# Side-chain changes in a minibinder against a bacterial glutaredoxin domain-containing protein

The target was a glutaredoxin domain-containing protein from bacteria.

Target sequence: MTIDVYGATWCGDCRQAKNTLDKLGAAYTWHNIEEEEGAADRAVAISGQMHIPVVRYDDGSFQVEPSAVDIKNKLQELGLLAD

Starting minibinder sequence: DDDDEDEEEEDLERLLKYLKRKKEKGKPISVTRAMIMFFRLIKHADEELAREYNRKRRKIMSLDISEEEKGRLFIILIIEFIEDLLERLRRRRR

This is the structural model for those sequences.
């Protein structure tokens, strides 16, 4: 199971979320809402909001526009932090 | 700071180029994608600009037309919004 990140390349917060996951060694799948059919609709369905990034975790929980600290804390909670 | 503004300007220009190509080809975007773009732009707008573009957004959403046609109108609106944001960003950097 991997983490799903919904976003767009023109979105700075989306790039920061990916970078945070990369730095923390977490595996994730990138869903570009401008290229992947249905991805924008799925992001909105997950969060109920018209905002990106949306990060969805293995346990079904999600974050909208999380900070690096928010992501790190969630990974720690889920036991997904790499050493 | 200057690095954040440079990245913001580059992102706006990238999105603008993408949308102008869509407009040139007569292609729509989904209303969902348009709203995601729109609300990201709102974060960069001052109060006056935000009020202006929210009014225009609500007007398009209220039209009795297809979602595809709304998508085409939103391309035009978002291009204008980006151009206004870029002008204000560039003025602040002078």
């Amino acid at each position: 199971m991997t983490i799903d990140v919904y976003g767009a390349t023109w979105c700075g917060d989306c790039r920061q979320a990916k970078n945070t996951l990369d730095k923390l060694g977490a595996a994730y799948t990138w869903h570009n809402i401008e290229e992947e059919e249905g991805a924008a609709d799925r992001a909105v369905a997950i969060s109920g909001q018209m905002h990106i990034p949306v990060v969805r975790y293995d346990d079904g929980s999600f974050q909208v526009e999380p900070s690096a600290v928010d992501i790190k804390n969630k990974l720690q909670e889920l036991g997904l932090l790499a050493d | 700071d200057d690095d954040d503004e440079d990245e913001e300007e580059e992102d706006l220009e990238r999105l603008l180029k993408y949308l102008k190509r869509k407009k040139e080809k007569g292609k729509p975007i989904s209303v969902t994608r348009a709203m995601i773009m729109f609300f990201r732009l709102i974060k960069h707008a001052d109060e006056e600009l935000a009020r202006e573009y929210n009014r225009k957004r609500r007007k398009i959403m209220s039209l009795d037309i297809s979602e595809e046609e709304k998508g085409r109108l939103f391309i035009i609106l978002i291009i204008e919004f980006i151009e206004d944001l870029l002008e204000r960003l560039r003025r602040r950097r002078r």

All structures and outcomes described here were predicted by computation, and none was measured in an experiment.

## Contacts around the target's Trp10 and Met50

The first variant combined Met37Trp and Phe39His in the binder's second helix. In the starting design, which served as the parent, Met37 lay against the target's Trp10 and Phe39 against its Met50. The variant was predicted to bind more weakly and was set aside. Both new residues kept those partners, and Trp37 also reached the target's Glu34, but the binder's Arg40 lost its hydrogen bond to the backbone of target Ile52. The bulky indole may have shifted the helix, although the two changes could not be separated.

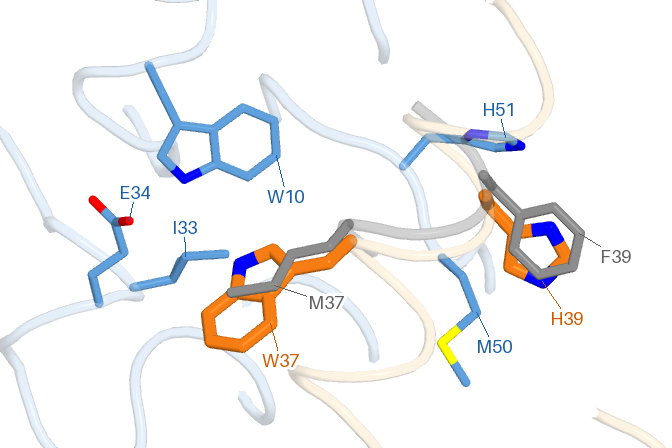
Met37Trp and Phe39His near target Trp10, Glu34 and Met50, with old side chains in gray, new ones in orange and target residues in blue. Dashes in these pictures mark polar contacts in a single prediction; the text goes by what most predictions agree on, which may be fewer bonds.

Asp11Glu lengthened an acidic residue in the first helix that touched the target's Trp10 and formed a salt bridge with its Arg15. Predicted binding became far weaker. Glu11 stayed on Trp10 but turned toward the target's Cys11 and the backbone of its Gly12, abandoning Arg15. The salt bridges from binder Glu7 to target Arg15 and from binder Arg33 to target Glu34 also disappeared. The extra methylene probably misplaced the polar end of the side chain and unsettled its neighbors.

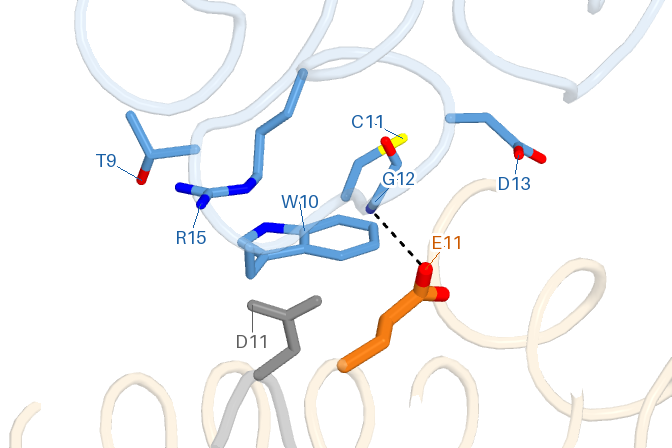
Asp11Glu beside target Trp10, Cys11, Gly12 and Arg15.

Thr32Arg and Ile36Ala were made together in the second helix. Thr32 had rested on the target's Ala40 and hydrogen-bonded to its Asp41, while Ile36 had sat among target Ile33, Ala40, Met50 and Ile52. This variant was expected to bind much more weakly, and it could not be placed reliably on the target. Alanine would leave that hydrophobic patch largely unfilled, a plausible cause, though the arginine may have contributed.

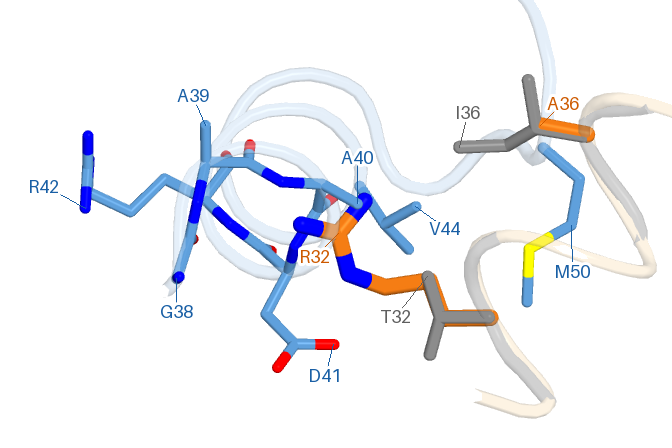
Ile36Ala and Thr32Arg, superimposed on the parent's pose, near target Ala40, Asp41, Val44 and Met50.

The next variant changed one residue in each helix, with Tyr18Met and Phe39Glu. Tyr18 had hydrogen-bonded to the target's Glu34, and Phe39 had touched its Met50. The pair was predicted to bind more tightly, and the variant became the parent. Met18 lay against Glu34 without a hydrogen bond, while Glu39 kept Met50 and added the target's His51. Glutamate may suit this site by offering methylene groups to the methionine and a polar end to the histidine, but neither change could be credited alone.

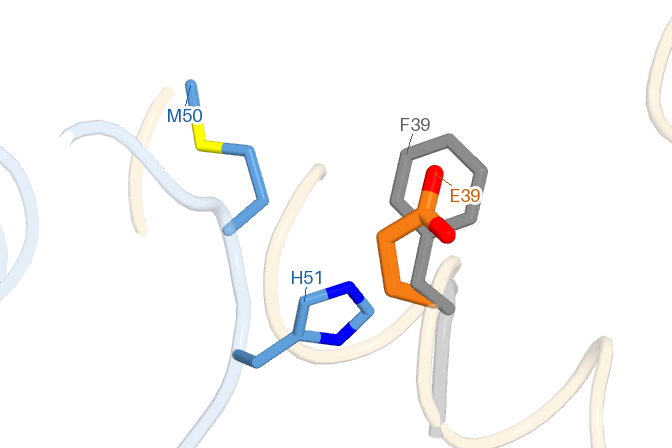
Phe39Glu beside target Met50 and His51.

## The hydrophobic patch and its borders

Leu15Phe and Ile36Glu altered the binder's leucine on target Trp10 and its isoleucine on target Ile33, Ala40, Met50 and Ile52. The prediction was for much weaker binding, and no dependable arrangement of the complex emerged. Burying a carboxylate among nonpolar groups is costly because it must shed water without gaining a partner. That was a likely explanation, although the effect of the larger Phe15 remained unknown.

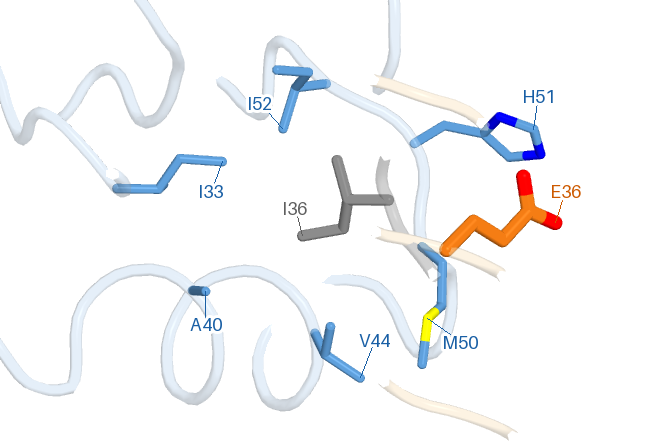
Ile36Glu among target Ile33, Ala40, Met50 and Ile52.

Arg33Tyr was then paired with Ile36Gln. The binder's Arg33 had formed a salt bridge with target Glu34 and touched target Ala40, next to the patch occupied by Ile36. The resulting design was predicted to bind more weakly. Tyr33 hydrogen-bonded to the target's Trp10 and Glu34 and touched its Ile33. Gln36 retained most of the patch and bonded to the backbone of target Ala40, but lost target Ile52. The new hydrogen bonds apparently did not repay the loss of an ion pair and of nonpolar packing.

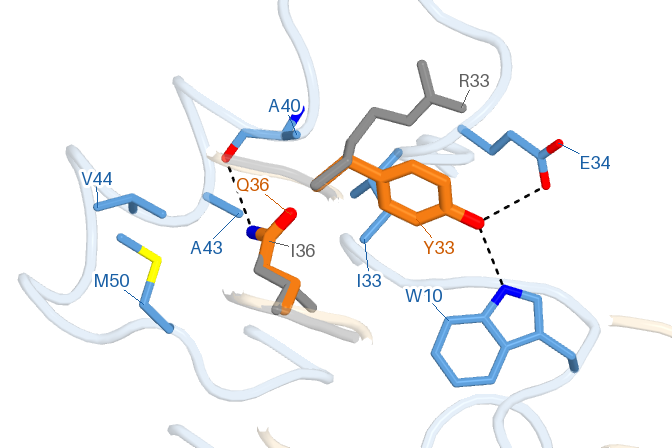
Ile36Gln and Arg33Tyr near target Trp10, Ile33, Glu34, Ala40 and Met50.

Glu39Asp shortened the binder residue that spanned the target's Met50 and His51 while preserving its charge. Weaker binding was predicted. Asp39 still touched His51 but no longer met Met50, which suggested that length mattered here and that negative charge alone was not enough. Aspartate is also less favorable than glutamate within a helix.

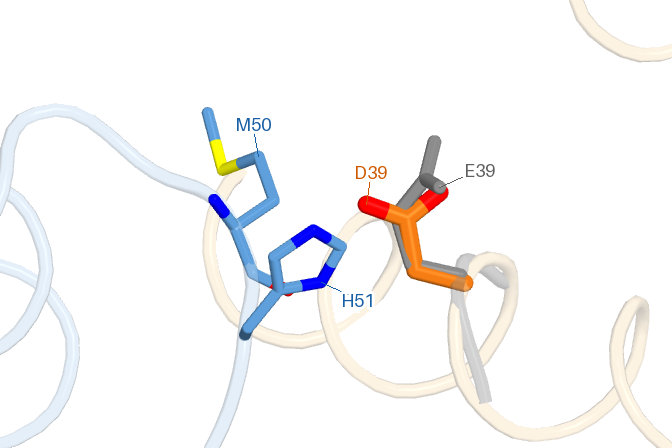
Glu39Asp beside target Met50 and His51.

Ile36Phe, made alone, put an aromatic ring in place of the isoleucine that met target Ile33, Ala40, Met50 and Ile52. It was predicted to bind more weakly than the parent. Phe36 kept all those partners and extended to the target's Val44 and His51, while the binder's Arg33 came away from target Ala40. A broader footprint therefore did not mean a better fit, perhaps because the rigid ring was too large to let the helix settle as before.

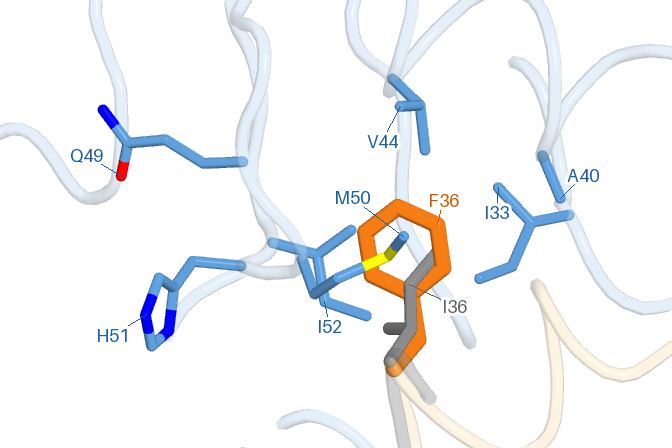
Ile36Phe among target Ile33, Ala40, Val44, Met50, His51 and Ile52.

Another variant joined Thr32Ile to Ile36Glu. In the parent, Thr32 lay against the target's Ala40, Asp41 and Val44 and hydrogen-bonded to Asp41, one helical turn from Ile36 in the hydrophobic patch. Binding was predicted to be far weaker, with no trustworthy model of the complex. Isoleucine cannot supply the threonine's hydrogen bond, but the stronger suspicion fell on Glu36, which had now given this result with two different companion changes.

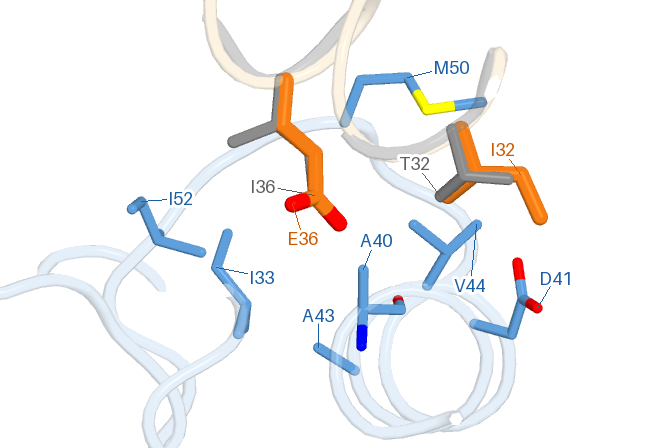
Ile36Glu and Thr32Ile, superimposed on the parent's pose, near target Ile33, Ala40, Asp41, Val44, Met50 and Ile52.

## The second helix and the target's acidic residues

Thr32Tyr and Arg40Lys were tested together. Thr32 supplied the hydrogen bond to target Asp41. The binder's Arg40 touched the target's Trp10 and Cys11, formed salt bridges with its Asp13 and Glu65, and bonded to the backbone of its Ile52. The combination was predicted to bind far more weakly. Lys40 preserved those polar interactions and the Trp10 contact, exchanging packing on Cys11 for Ile52. Tyr32 lost the hydrogen bond and target Ala40, and reached target Met50. A poor fit of the large ring at position 32 seemed plausible, but the lysine could not be excluded.

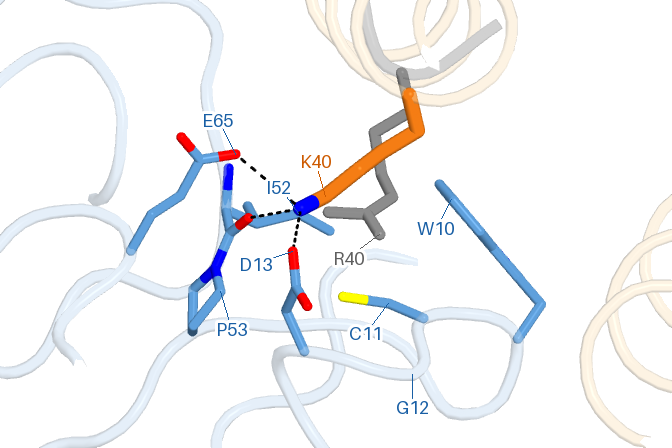
Arg40Lys near target Trp10, Cys11, Asp13, Ile52 and Glu65.

The single change Arg33Trp replaced the binder arginine that paired with target Glu34 and touched target Ala40. Much weaker binding was computed for this variant. Trp33 lay against the target's Ile33 and Glu34, but the salt bridge and the Ala40 contact were gone. Together with the earlier tyrosine variant, this suggested that the site preferred a flexible, positive side chain to an aromatic one.

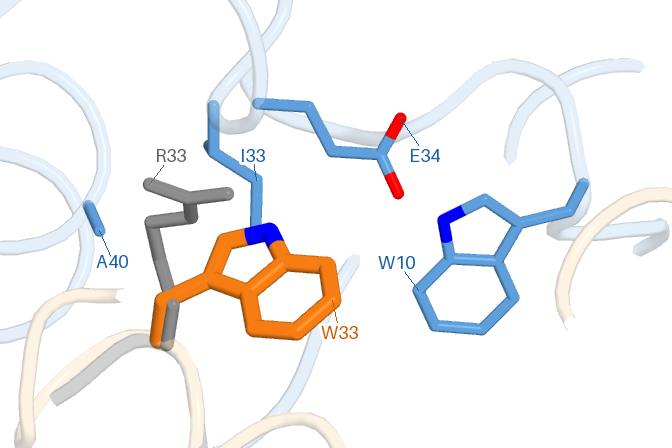
Arg33Trp near target Trp10, Ile33, Glu34 and Ala40.

Arg14Gln was combined with Thr32Arg. The binder's Arg14 had hydrogen-bonded to the backbone of target Thr9 while lying close to the like-charged target Arg15, and Thr32 had bonded to target Asp41. The variant was predicted to bind more weakly. Gln14 bonded to Thr9 and touched target Trp10, while Arg32 formed a salt bridge with Asp41 and reached target Met50. These contacts looked favorable and did not explain the result. Because Arg32 allowed a defined complex here, Ile36Ala became the likelier reason that the earlier variant had lacked one.

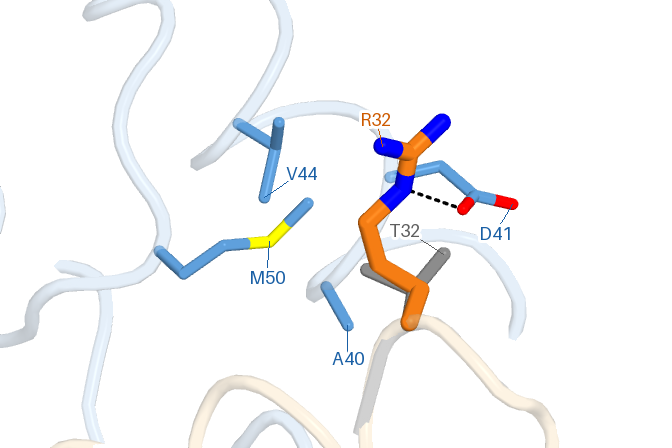
Thr32Arg beside target Ala40, Asp41, Val44 and Met50.

Arg40Tyr exchanged the binder arginine that touched target Trp10 and Cys11, paired with target Asp13 and Glu65, and bonded to the backbone of target Ile52. Tighter binding was predicted, and this variant became the parent, carrying Met18 and Glu39 with it. Tyr40 gave up the salt bridges and the Ile52 bond, instead lying against Trp10 and hydrogen-bonding to its backbone. The binder's Lys43, already paired with Glu65, took on Asp13 as well. The gain may have come from aromatic packing on the tryptophan while a neighbor satisfied the acidic residues.

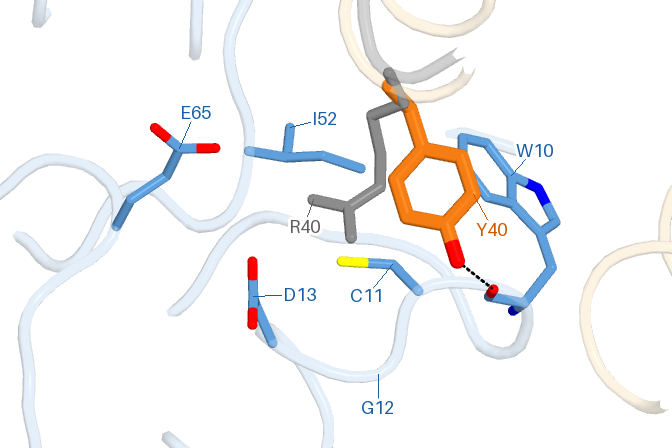
Arg40Tyr near target Trp10, Cys11, Asp13, Ile52 and Glu65.

## The surface from the target's Thr9 to Arg15

Arg14Gly and Met37Ala trimmed two binder side chains, one bonded to the backbone of target Thr9 and the other resting on target Trp10. Relative to the new parent, the variant was expected to bind more weakly. Gly14 made no lasting contact, whereas Ala37 still touched Trp10. A methyl group would cover less of the indole than methionine did, though this variant alone could not show which change was responsible.

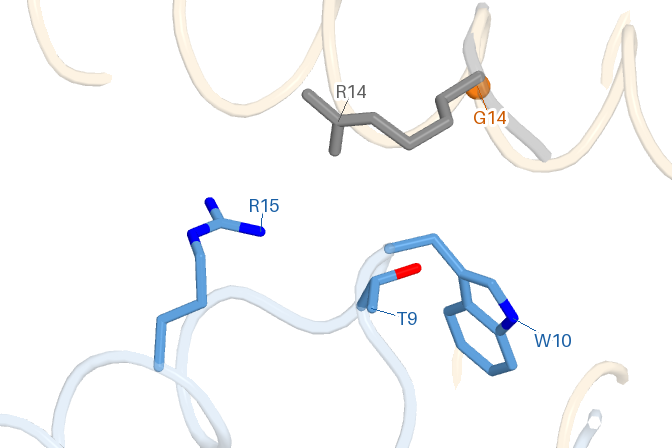
Arg14Gly near target Thr9, Trp10 and Arg15.

Glu7Ala removed a first-helix glutamate that lay against the target's Arg15 and formed a salt bridge with it. Predicted binding was essentially unchanged, and the parent was retained. Ala7 had no consistent partner, and the binder's Arg33 lost its packing against target Glu34. The Glu7 salt bridge probably contributed little, as is common for ion pairs near a helix end, and binder Asp11 remained available to Arg15.

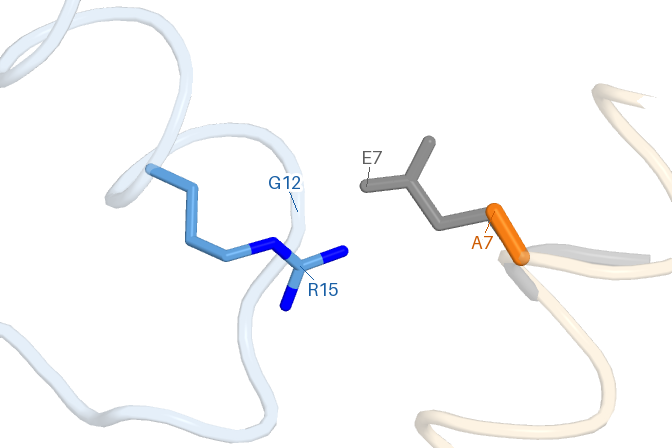
Glu7Ala near target Gly12 and Arg15.

Arg14Gly was also made alone, removing the arginine that bonded to the backbone of target Thr9 and sat near target Arg15. This variant was predicted to bind about as tightly as the parent and was not adopted. Gly14 again made no lasting contact, so relief of charge repulsion may have offset the lost hydrogen bond. The result pointed to Met37Ala as the likelier source of the loss in the earlier pair.

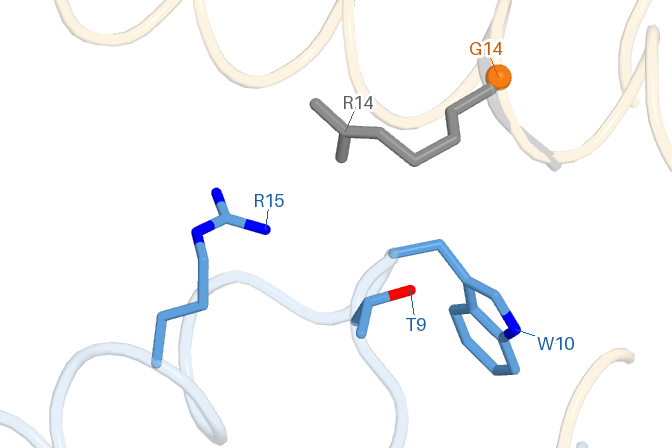
Arg14Gly as a single change, near target Thr9, Trp10 and Arg15.

Asp11Asn neutralized the binder residue that touched target Trp10 and formed a salt bridge with target Arg15. It made little difference to predicted binding, and the parent stayed in place. Asn11 kept Trp10 and hydrogen-bonded to Arg15, although the binder's Tyr40 lost its bond to the Trp10 backbone. Set beside Asp11Glu, this suggested that a short polar side chain mattered more here than a negative charge.

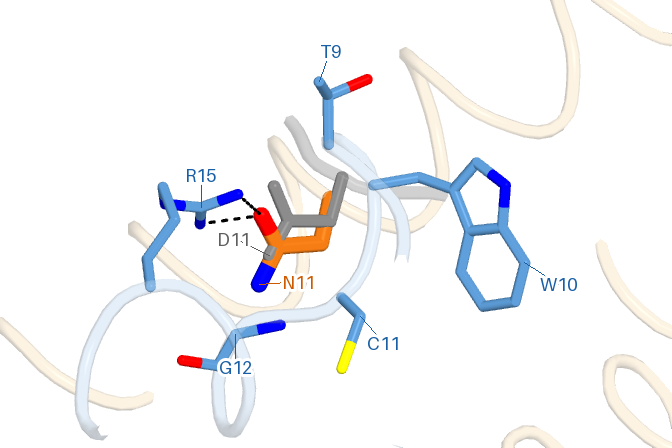
Asp11Asn beside target Trp10 and Arg15.

## The interface as a whole

The best design carried Tyr18Met, Phe39Glu and Arg40Tyr. It was predicted to bind far more tightly than the starting design, and its interface was modelled with confidence.

Final minibinder sequence: DDDDEDEEEEDLERLLKMLKRKKEKGKPISVTRAMIMFEYLIKHADEELAREYNRKRRKIMSLDISEEEKGRLFIILIIEFIEDLLERLRRRRR

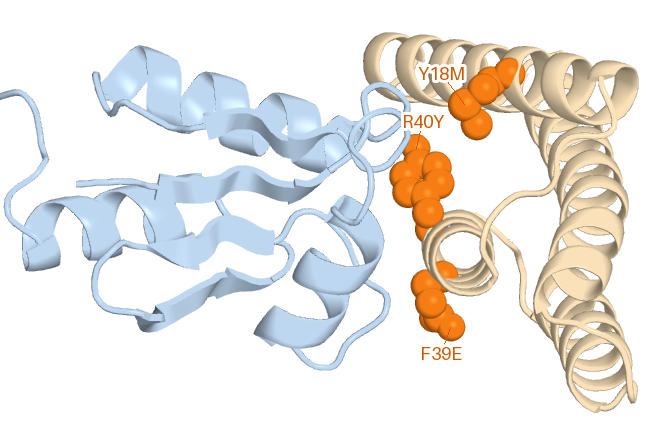
The final complex, with the target in pale blue, the binder in pale orange and the side chains that differ from the start as orange spheres.

The predictions favored a binder whose second helix placed a medium-sized aliphatic residue, Ile36, on the target's Ile33, Ala40, Met50 and Ile52. Every variant that replaced it fared worse, especially those containing alanine or glutamate. The target's Trp10 appeared to be the other center of the interface, covered by binder Leu15, Met37 and Tyr40. Tyrosine was preferred to arginine at position 40, with binder Lys43 meeting target Asp13 and Glu65. Variants that enlarged or shrank Met37 did worse, though always alongside another change.

Around these centers, the predictions favored a positive Arg33 opposite target Glu34, a short polar aspartate or asparagine at binder position 11 facing target Arg15, and a Glu39 long enough to reach both target Met50 and His51. A small hydrogen-bonding Thr32 beside target Asp41 and Met18 beside target Glu34 also belonged to the best design, although neither was tested alone. The binder's Glu7 and Arg14 each seemed dispensable. The changes to avoid, on this computed evidence, were a charge, a cavity or an oversized ring at position 36, an aromatic residue at 33, lengthening at 11 and shortening at 39.